Design review of a minibinder against BssR

The target was the biofilm formation regulator BssR from Kosakonia, or possibly one domain of it. The site was a largely helical surface with some adjoining loop, where hydrophobic side chains lay among serines and charged residues.

Target sequence: MTADELARRLVMKLMTARTDLAAYIQMRKAKGYMSVNENDRLREMFFALALEIRDKSERLQEIQDRDTRSAMYSAEEALSSAAVSLMSGRRDCANFISVNVDKLELSLNILDYSIQYLNEHSPLAEA

Starting minibinder, 64 residues: EEELVRRFRSFVRSQGYSEEEVESFEADFRAEIEKAENAPEKGKKSPELQYLLYLVEEHERALQ

Predicted starting complex, target first:
């Protein structure tokens, strides 16, 4: 599998993560809290994807386009920041958690910016 | 473990979290360490624990 193919697969996972983060934020704003189970699921997914990008960093360095590499690493940082923010919530009871939305929105904005580049401007988009 | 937890708390504080938030972070961190110690595959760290350890190491490297 080429570095470009690896990166394209990671972009698909980033898009899923972005969709889930956006949905979480909308529900958190609407309800004021979220279930611990959903919070834990997103947190684990975000850390797993961030770690995957980190573990593949040597392969990603083979990508010729510098801005594509930078977008991938910015996405990793956004995922890790979101995951850390999801850990910081106040537990209102055993089943519910209230997480700081402002930090999550910042992470979402960075993730959106990175995905937009990867889908619209990067050589990866040519495939 | 207690030295690692101290290092983790230092990292979390550097990110601007309140002391109540730091206590929550510590509880989750300790839980992940215990899971790794008790895992059928001894010492196998979850992706969350692996990434948190990476963050702690990067924070400390930046201080030097």
């Amino acid at each position: 599998m080429t570095a470009d193919e690896l990166a394209r697969r990671l972009v698909m996972k980033l898009m899923t993560a972005r969709t889930d983060l956006a949905a979480y934020i909308q529900m958190r704003k609407a309800k004021g809290y979220m279930s611990v189970n959903e919070n834990d699921r997103l947190r684990e997914m975000f850390f797993a994807l961030a770690l995957e990008i980190r573990d593949k960093s040597e392969r990603l360095q083979e990508i010729q386009d510098r801005d594509t590499r930078s977008a991938m690493y910015s996405a990793e940082e956004a995922l890790s920041s979101a995951a850390v923010s999801l850990m910081s919530g106040r537990r209102d009871c055993a089943n519910f958690i209230s997480v700081n939305v402002d930090k999550l929105e910042l992470s979402l904005n960075i993730l959106d910016y990175s995905i937009q580049y990867l889908n619209e401007h990067s050589p990866l988009a040519e495939a | 473990e207690e030295e690692l937890v101290r290092r983790f708390r230092s990292f979390v504080r550097s990110q601007g979290y309140s002391e109540e938030e730091v206590e929550s972070f510590e509880a989750d961190f300790r839980a992940e360490i215990e899971k790794a110690e008790n895992a059928p595959e001894k010492g196998k760290k979850s992706p969350e624990l692996q990434y948190l350890l990476y963050l702690v190491e990067e924070h400390e490297r930046a201080l030097q």

At the start, binder Tyr17, in a loop, and Glu21, Ser24 and Phe25, on helix 2, met the target patch formed by Val84, Met87 and Ser88. Binder helix 3 lay across target Phe47, Leu51 and Arg54, while binder Asp28 and Glu48 both paired with target Arg43. Each trial made one substitution in the best design so far, called the reference. All structures, and all judgments of whether binding rose, fell or held, were computed rather than measured.

Trial 1. For the Glu48Ile variant, the predicted strength of binding shrank sharply. On binder helix 3, Glu48 had formed a salt bridge with target Arg43 and rested against target Phe47. Isoleucine offered hydrophobic surface but no charge, and the variant could not be placed reliably on the target. Loss of the ion pair was the likely cause, and the starting design remained the reference.

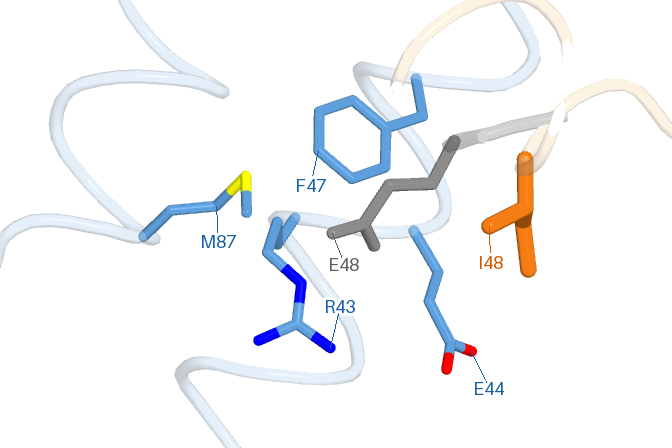
Glu48Ile, with the old side chain in gray, the new one in orange and target Arg43, Glu44, Phe47 and Met87 in blue. Here and below, any dashes link polar atoms that lie close in one sampled model; the text goes by what most predictions agree on, which may be fewer bonds.

Trial 2. In the Glu48Leu variant, the modeled bond with the target was far weaker than in the reference. Leucine branches farther from the backbone than isoleucine and suits a helix better, yet it too gave no dependable complex. This suggested that the trouble lay in the missing partner for target Arg43 more than in side-chain shape.

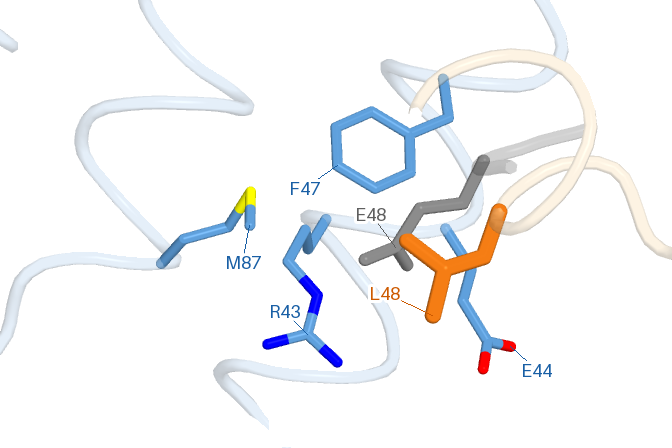
Glu48Leu beside target Arg43, Glu44, Phe47 and Met87.

Trial 3. What was modeled in this case was Glu48Trp, and it appeared to impair binding severely. An indole ring could in principle have stacked on target Phe47, but no trustworthy arrangement emerged to show such a contact. Extra bulk apparently did not make up for the salt bridge.

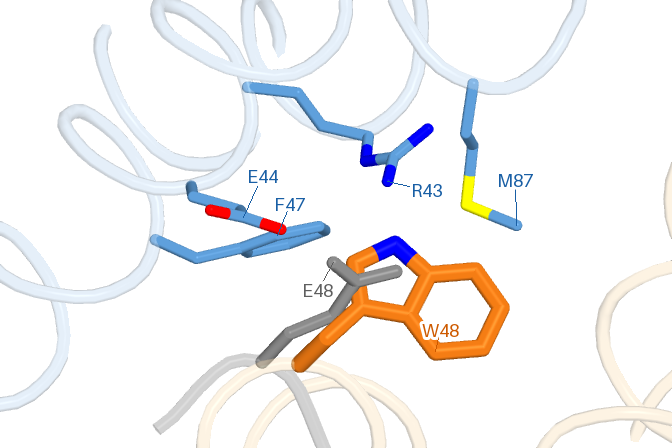
Glu48Trp with target Arg43, Glu44, Phe47 and Met87.

Trial 4. In the presence of Phe25His, predicted binding appeared greatly diminished. Phe25, on binder helix 2, had nestled against target Val84, Met87 and Ser88. Histidine kept a ring but brought polar nitrogens to a largely hydrophobic patch, where they would probably be costly to bury. The variant's position on the target was uncertain, and Phe25 was retained.

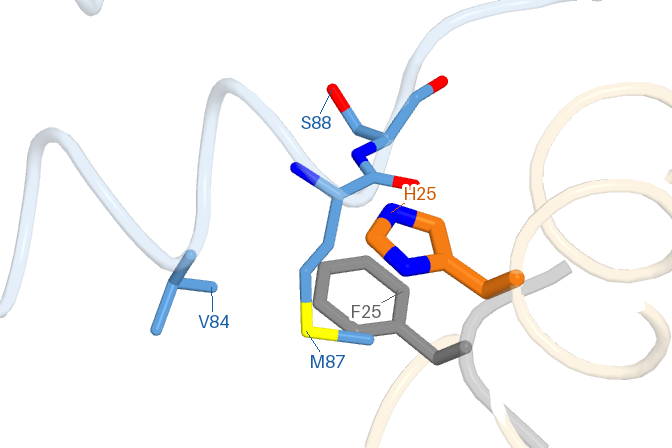
Phe25His near target Val84, Met87 and Ser88.

Trial 5. For the Tyr54Asp variant, computed binding strength fell steeply. Tyr54, on binder helix 3, had both lain against target Arg54 and hydrogen-bonded to it. Aspartate offered a complementary charge, but no convincing complex resulted. Its short side chain presumably could not reproduce the tyrosine's reach or packing surface.

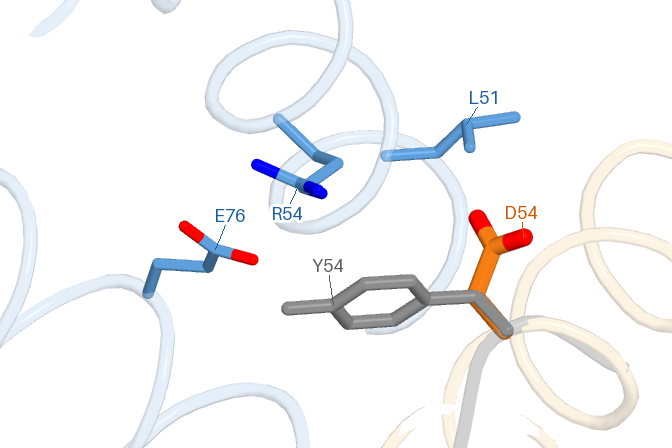
Tyr54Asp, laid onto the earlier design's pose, with target Leu51, Arg54 and Glu76.

Trial 6. In the Tyr54Phe variant, the association was predicted to be much weaker than in the reference. Only the hydroxyl was removed, yet the binder no longer had a well-defined placement. The lost hydrogen bond to target Arg54 was one plausible cause. Since neither an acid nor a bare ring had served, the position seemed to need the whole tyrosine.

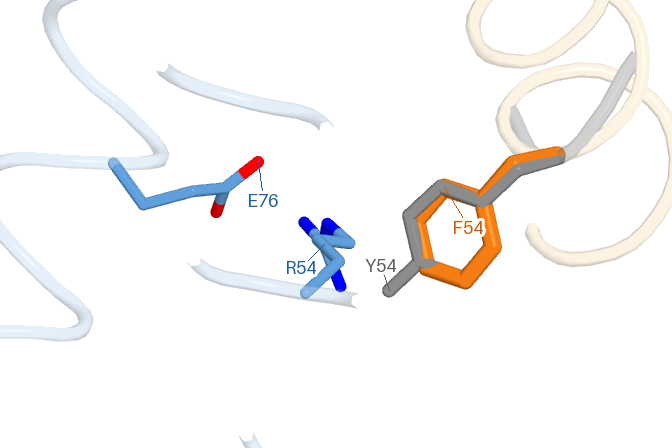
Tyr54Phe alongside target Arg54 and Glu76.

Trial 7. The substitution modeled here was Glu48Phe, and it appeared to weaken binding greatly. Phenylalanine might have matched target Phe47 but could not form an ion pair with target Arg43, and the bound geometry was unresolved. Aliphatic and aromatic replacements had now fared alike, which pointed to the carboxylate as the important feature.

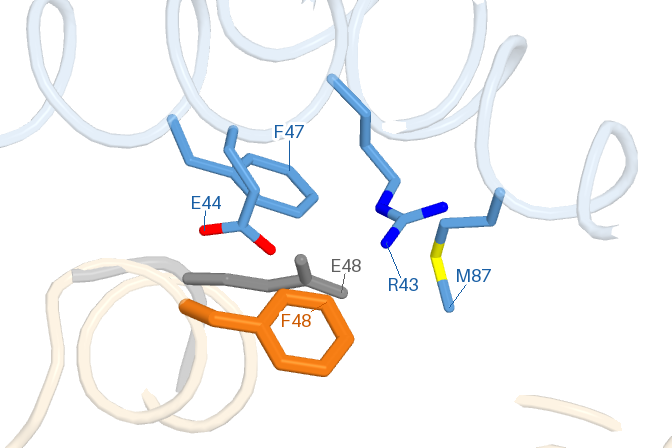
Glu48Phe among target Arg43, Glu44, Phe47 and Met87.

Trial 8. With Glu21Asp present, computed binding appeared much reduced. Glu21, on binder helix 2, had leaned on target Ser88, whereas the variant yielded no reliable contacts to compare. The charge was unchanged, so shorter reach or aspartate's poorer fit in a helix may have been responsible. The starting design was still the reference.

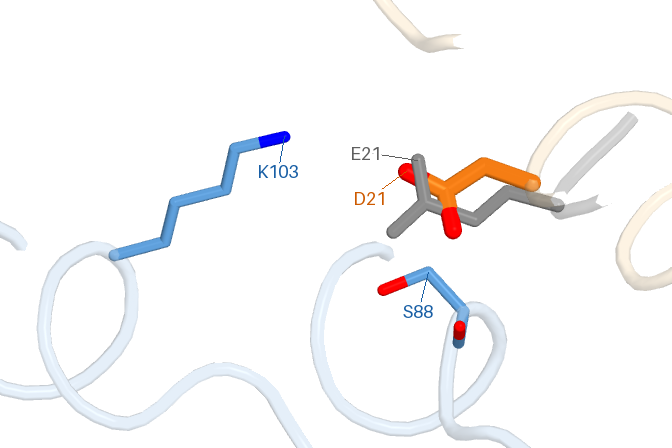
Glu21Asp with target Ser88 and Lys103.

Trial 9. For the Asp28Gln variant, the predicted strength of binding grew substantially. On binder helix 2, Asp28 had made a salt bridge with target Arg43; glutamine instead packed against target Met87 and hydrogen-bonded to its backbone. Binder Glu48 also gained packing against Arg43. A neutral amide, able to donate a hydrogen bond and cheaper to bury than an acid, probably suited this spot better. The variant became the reference.

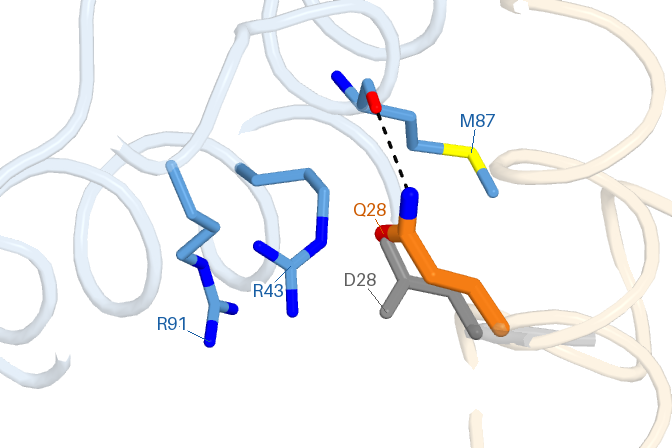
Asp28Gln beside target Arg43, Met87 and Arg91.

Trial 10. In the Tyr17Phe variant, the computed bond with the target was far weaker than in the reference. Tyr17, in the binder's loop, had lain against target Val84 and Ser88, and without its hydroxyl no credible bound arrangement was found. Phenylalanine should have been capable of similar packing, so those contacts did not explain the loss. Tyr17 stayed.

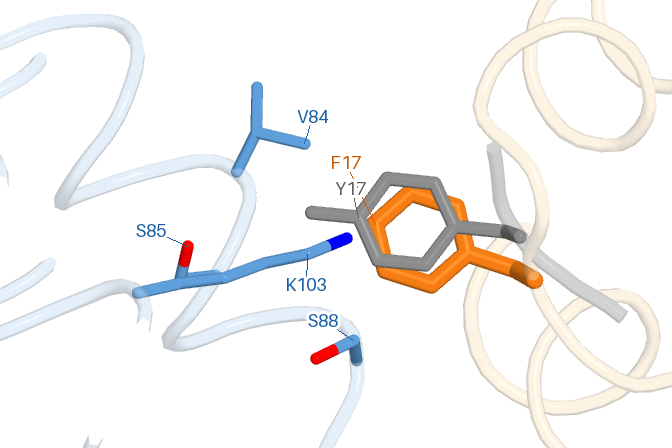
Tyr17Phe near target Val84, Ser85, Ser88 and Lys103.

Trial 11. Modeled next was Gln28Glu, which appeared to impair binding. Glutamate formed salt bridges with target Arg43 and Arg91, but gave up the packing and backbone hydrogen bond with target Met87, while binder Glu48 lost its packing against Arg43. Both acids had thus ranked below glutamine, suggesting that contact with Met87 was worth more here than added ion pairs. Gln28 was kept.

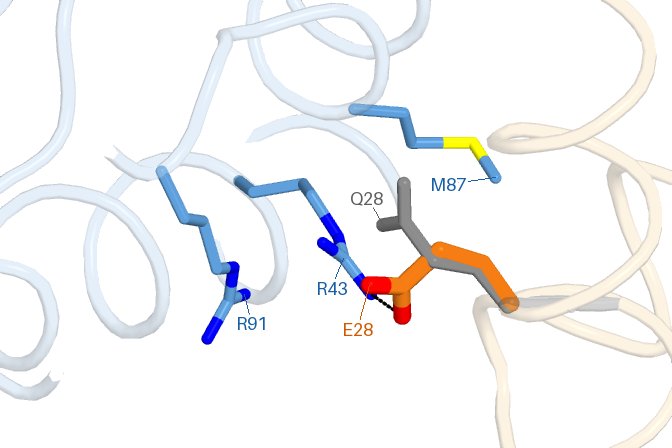
Gln28Glu with target Arg43, Met87 and Arg91.

Trial 12. In the presence of Tyr51Met, predicted binding appeared enhanced. Tyr51, on binder helix 3, had touched target Phe47, Ala50, Leu51, Glu76 and Ser80, with a hydrogen bond to Glu76. Methionine held on to Phe47, Ala50 and Leu51 and exchanged the rest for packing against target Arg54, which also gained a salt bridge from binder Glu58. The flexible, nonpolar chain may have fitted the patch better and let Arg54 settle. Met51 was carried forward.

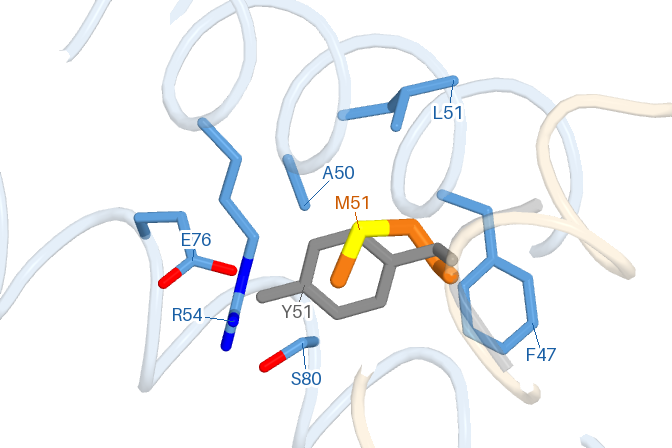
Tyr51Met among target Phe47, Ala50, Leu51, Arg54, Glu76 and Ser80.

Trial 13. For the Met51Arg variant, expected binding strength dropped sharply. The methionine's contacts gave way to a complex too uncertain to interpret. Although target Glu76 was a conceivable partner, arginine would have put a positive charge on hydrophobic surface next to target Arg54, which probably outweighed any such pairing. The reference kept Met51.

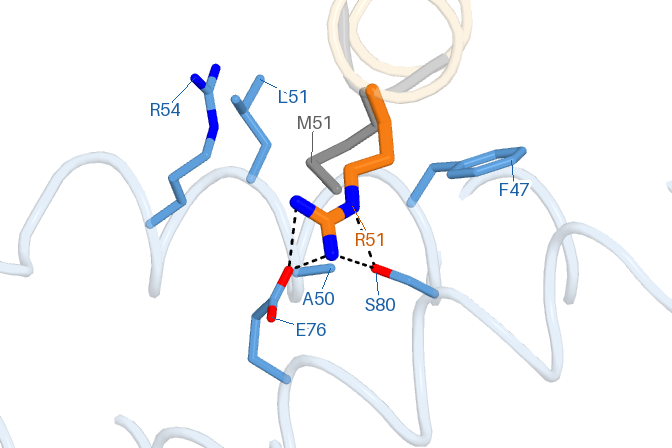
Met51Arg with target Phe47, Ala50, Leu51, Arg54, Glu76 and Ser80.

Trial 14. In the Phe25Ile variant, the modeled bond with the target was stronger than in the reference. Isoleucine preserved the packing against target Val84, Met87 and Ser88 and added a backbone-to-backbone hydrogen bond with Met87. Binder Tyr17 gained packing against target Ser85 and a hydrogen bond to its backbone, and binder Glu21 regained contact with Ser88, although binder Gln28 lost its hydrogen bond to Met87. A smaller side chain that, unlike histidine, stayed nonpolar may have let the binder sit closer. This variant became the reference.

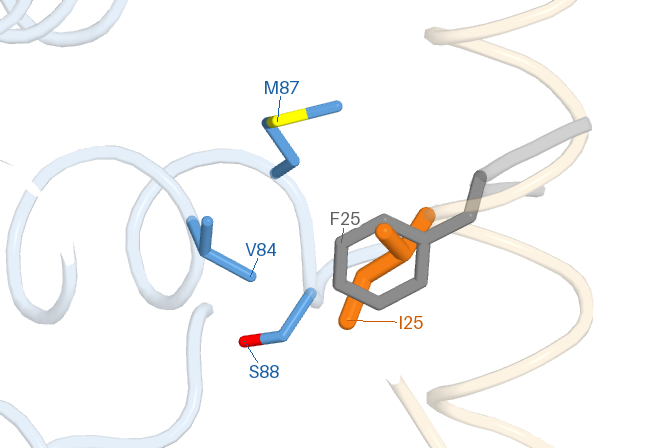
Phe25Ile beside target Val84, Met87 and Ser88.

Trial 15. What was modeled in this case was Glu23Asp, and it appeared to leave binding essentially unaffected. Neither side chain at this position on binder helix 2 made lasting contact with the target. The same shortening had been costly at binder position 21, so its effect seemed to depend on whether the residue met the target. The substitution was not adopted.

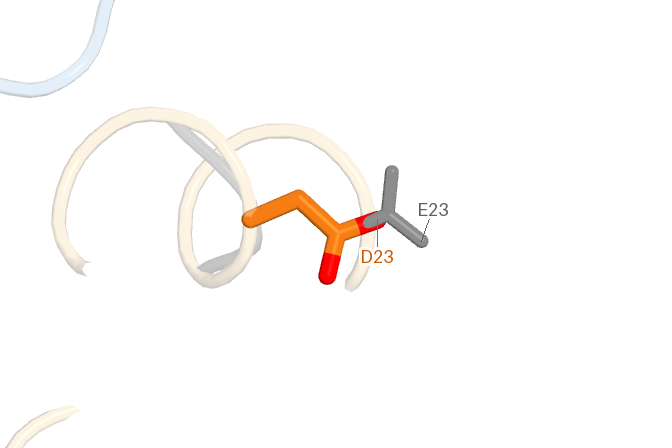
Glu23Asp, with no target residue near enough to be drawn.

Trial 16. With Glu48Arg present, predicted binding appeared severely diminished. Arginine still packed against target Arg43 and Phe47 and found a salt bridge with target Glu44, but the former attraction to Arg43 became a close approach of like charges. Binder helix 2 changed its contacts too: Ser24 and Gln28 gained hydrogen bonds to the backbone of target Met87, while Ile25 lost its own and Ser24 left target Ser88 and Gly89. The new bonds apparently could not offset the charge reversal, and Glu48 stayed.

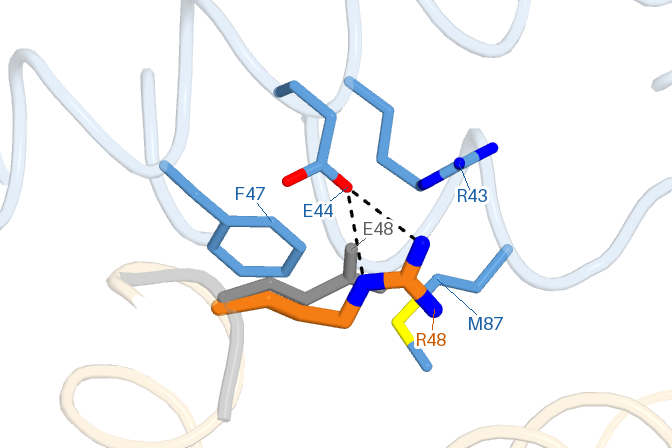
Glu48Arg near target Arg43, Glu44, Phe47 and Met87.

Trial 17. For the Tyr17Glu variant, computed binding strength shrank greatly. In the reference, Tyr17 covered target Val84, Ser85, Ser88 and Lys103 and hydrogen-bonded to Ser85; glutamate reached only Lys103, forming a salt bridge. Binder Phe11 gained contact with Val84 and binder Gln28 recovered its hydrogen bond to target Met87, but binder Glu21 and Ser24 lost hold of target Asn100 and Ser88, respectively. Taken with Tyr17Phe, this suggested that both ring and hydroxyl mattered. The reference was unchanged.

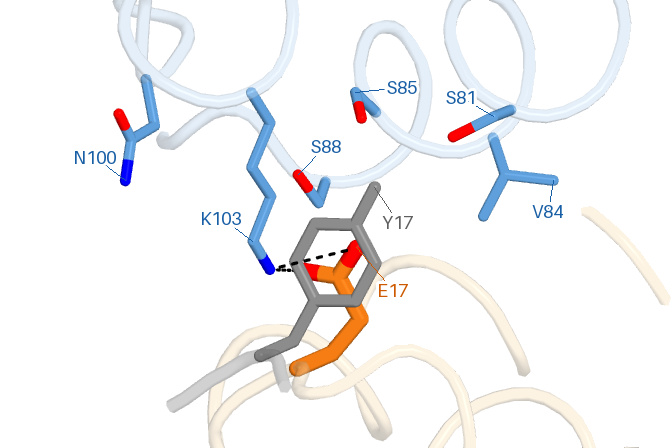
Tyr17Glu among target Ser81, Val84, Ser85, Ser88, Asn100 and Lys103.

The best design overall was that of trial 14, carrying Asp28Gln + Tyr51Met + Phe25Ile. It was predicted to bind far better than the start, and its interface was modeled with confidence.

Final sequence: EEELVRRFRSFVRSQGYSEEEVESIEAQFRAEIEKAENAPEKGKKSPELQMLLYLVEEHERALQ

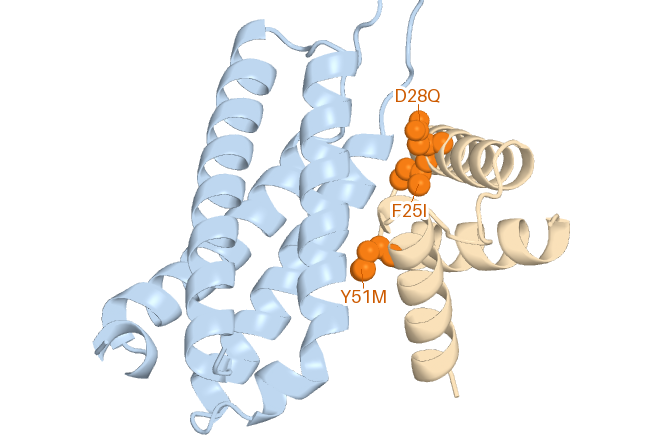
The whole final complex, with the target in pale blue, the binder in pale orange and the side chains that differ from the start as orange spheres.

The predictions favored a binder that covered two hydrophobic patches with nonpolar side chains of moderate size. Against target Val84 and Met87, that meant isoleucine at binder position 25, supported by a neutral glutamine at 28. Against target Phe47, Ala50 and Leu51, it meant methionine at binder position 51, flanked by Pro47, Gln50 and Leu52, which were never varied. Around these patches, the predictions favored binder Glu48 paired with target Arg43, a full-length Glu21 reaching target Ser88 and Asn100, and intact tyrosines at 17 and 54. Binder Tyr54 no longer hydrogen-bonded to target Arg54 in the final model, so the role of its hydroxyl remained uncertain.

The predictions disfavored hydrophobic or positive residues at binder position 48, histidine at 25, arginine at 51, aspartate at 21, and phenylalanine or an acid in place of either tyrosine. They also weighed against counting on salt bridges alone: acids at 17 and 28 and arginine at 48 all formed them, and all ranked below residues that appeared to fit the surrounding surface better.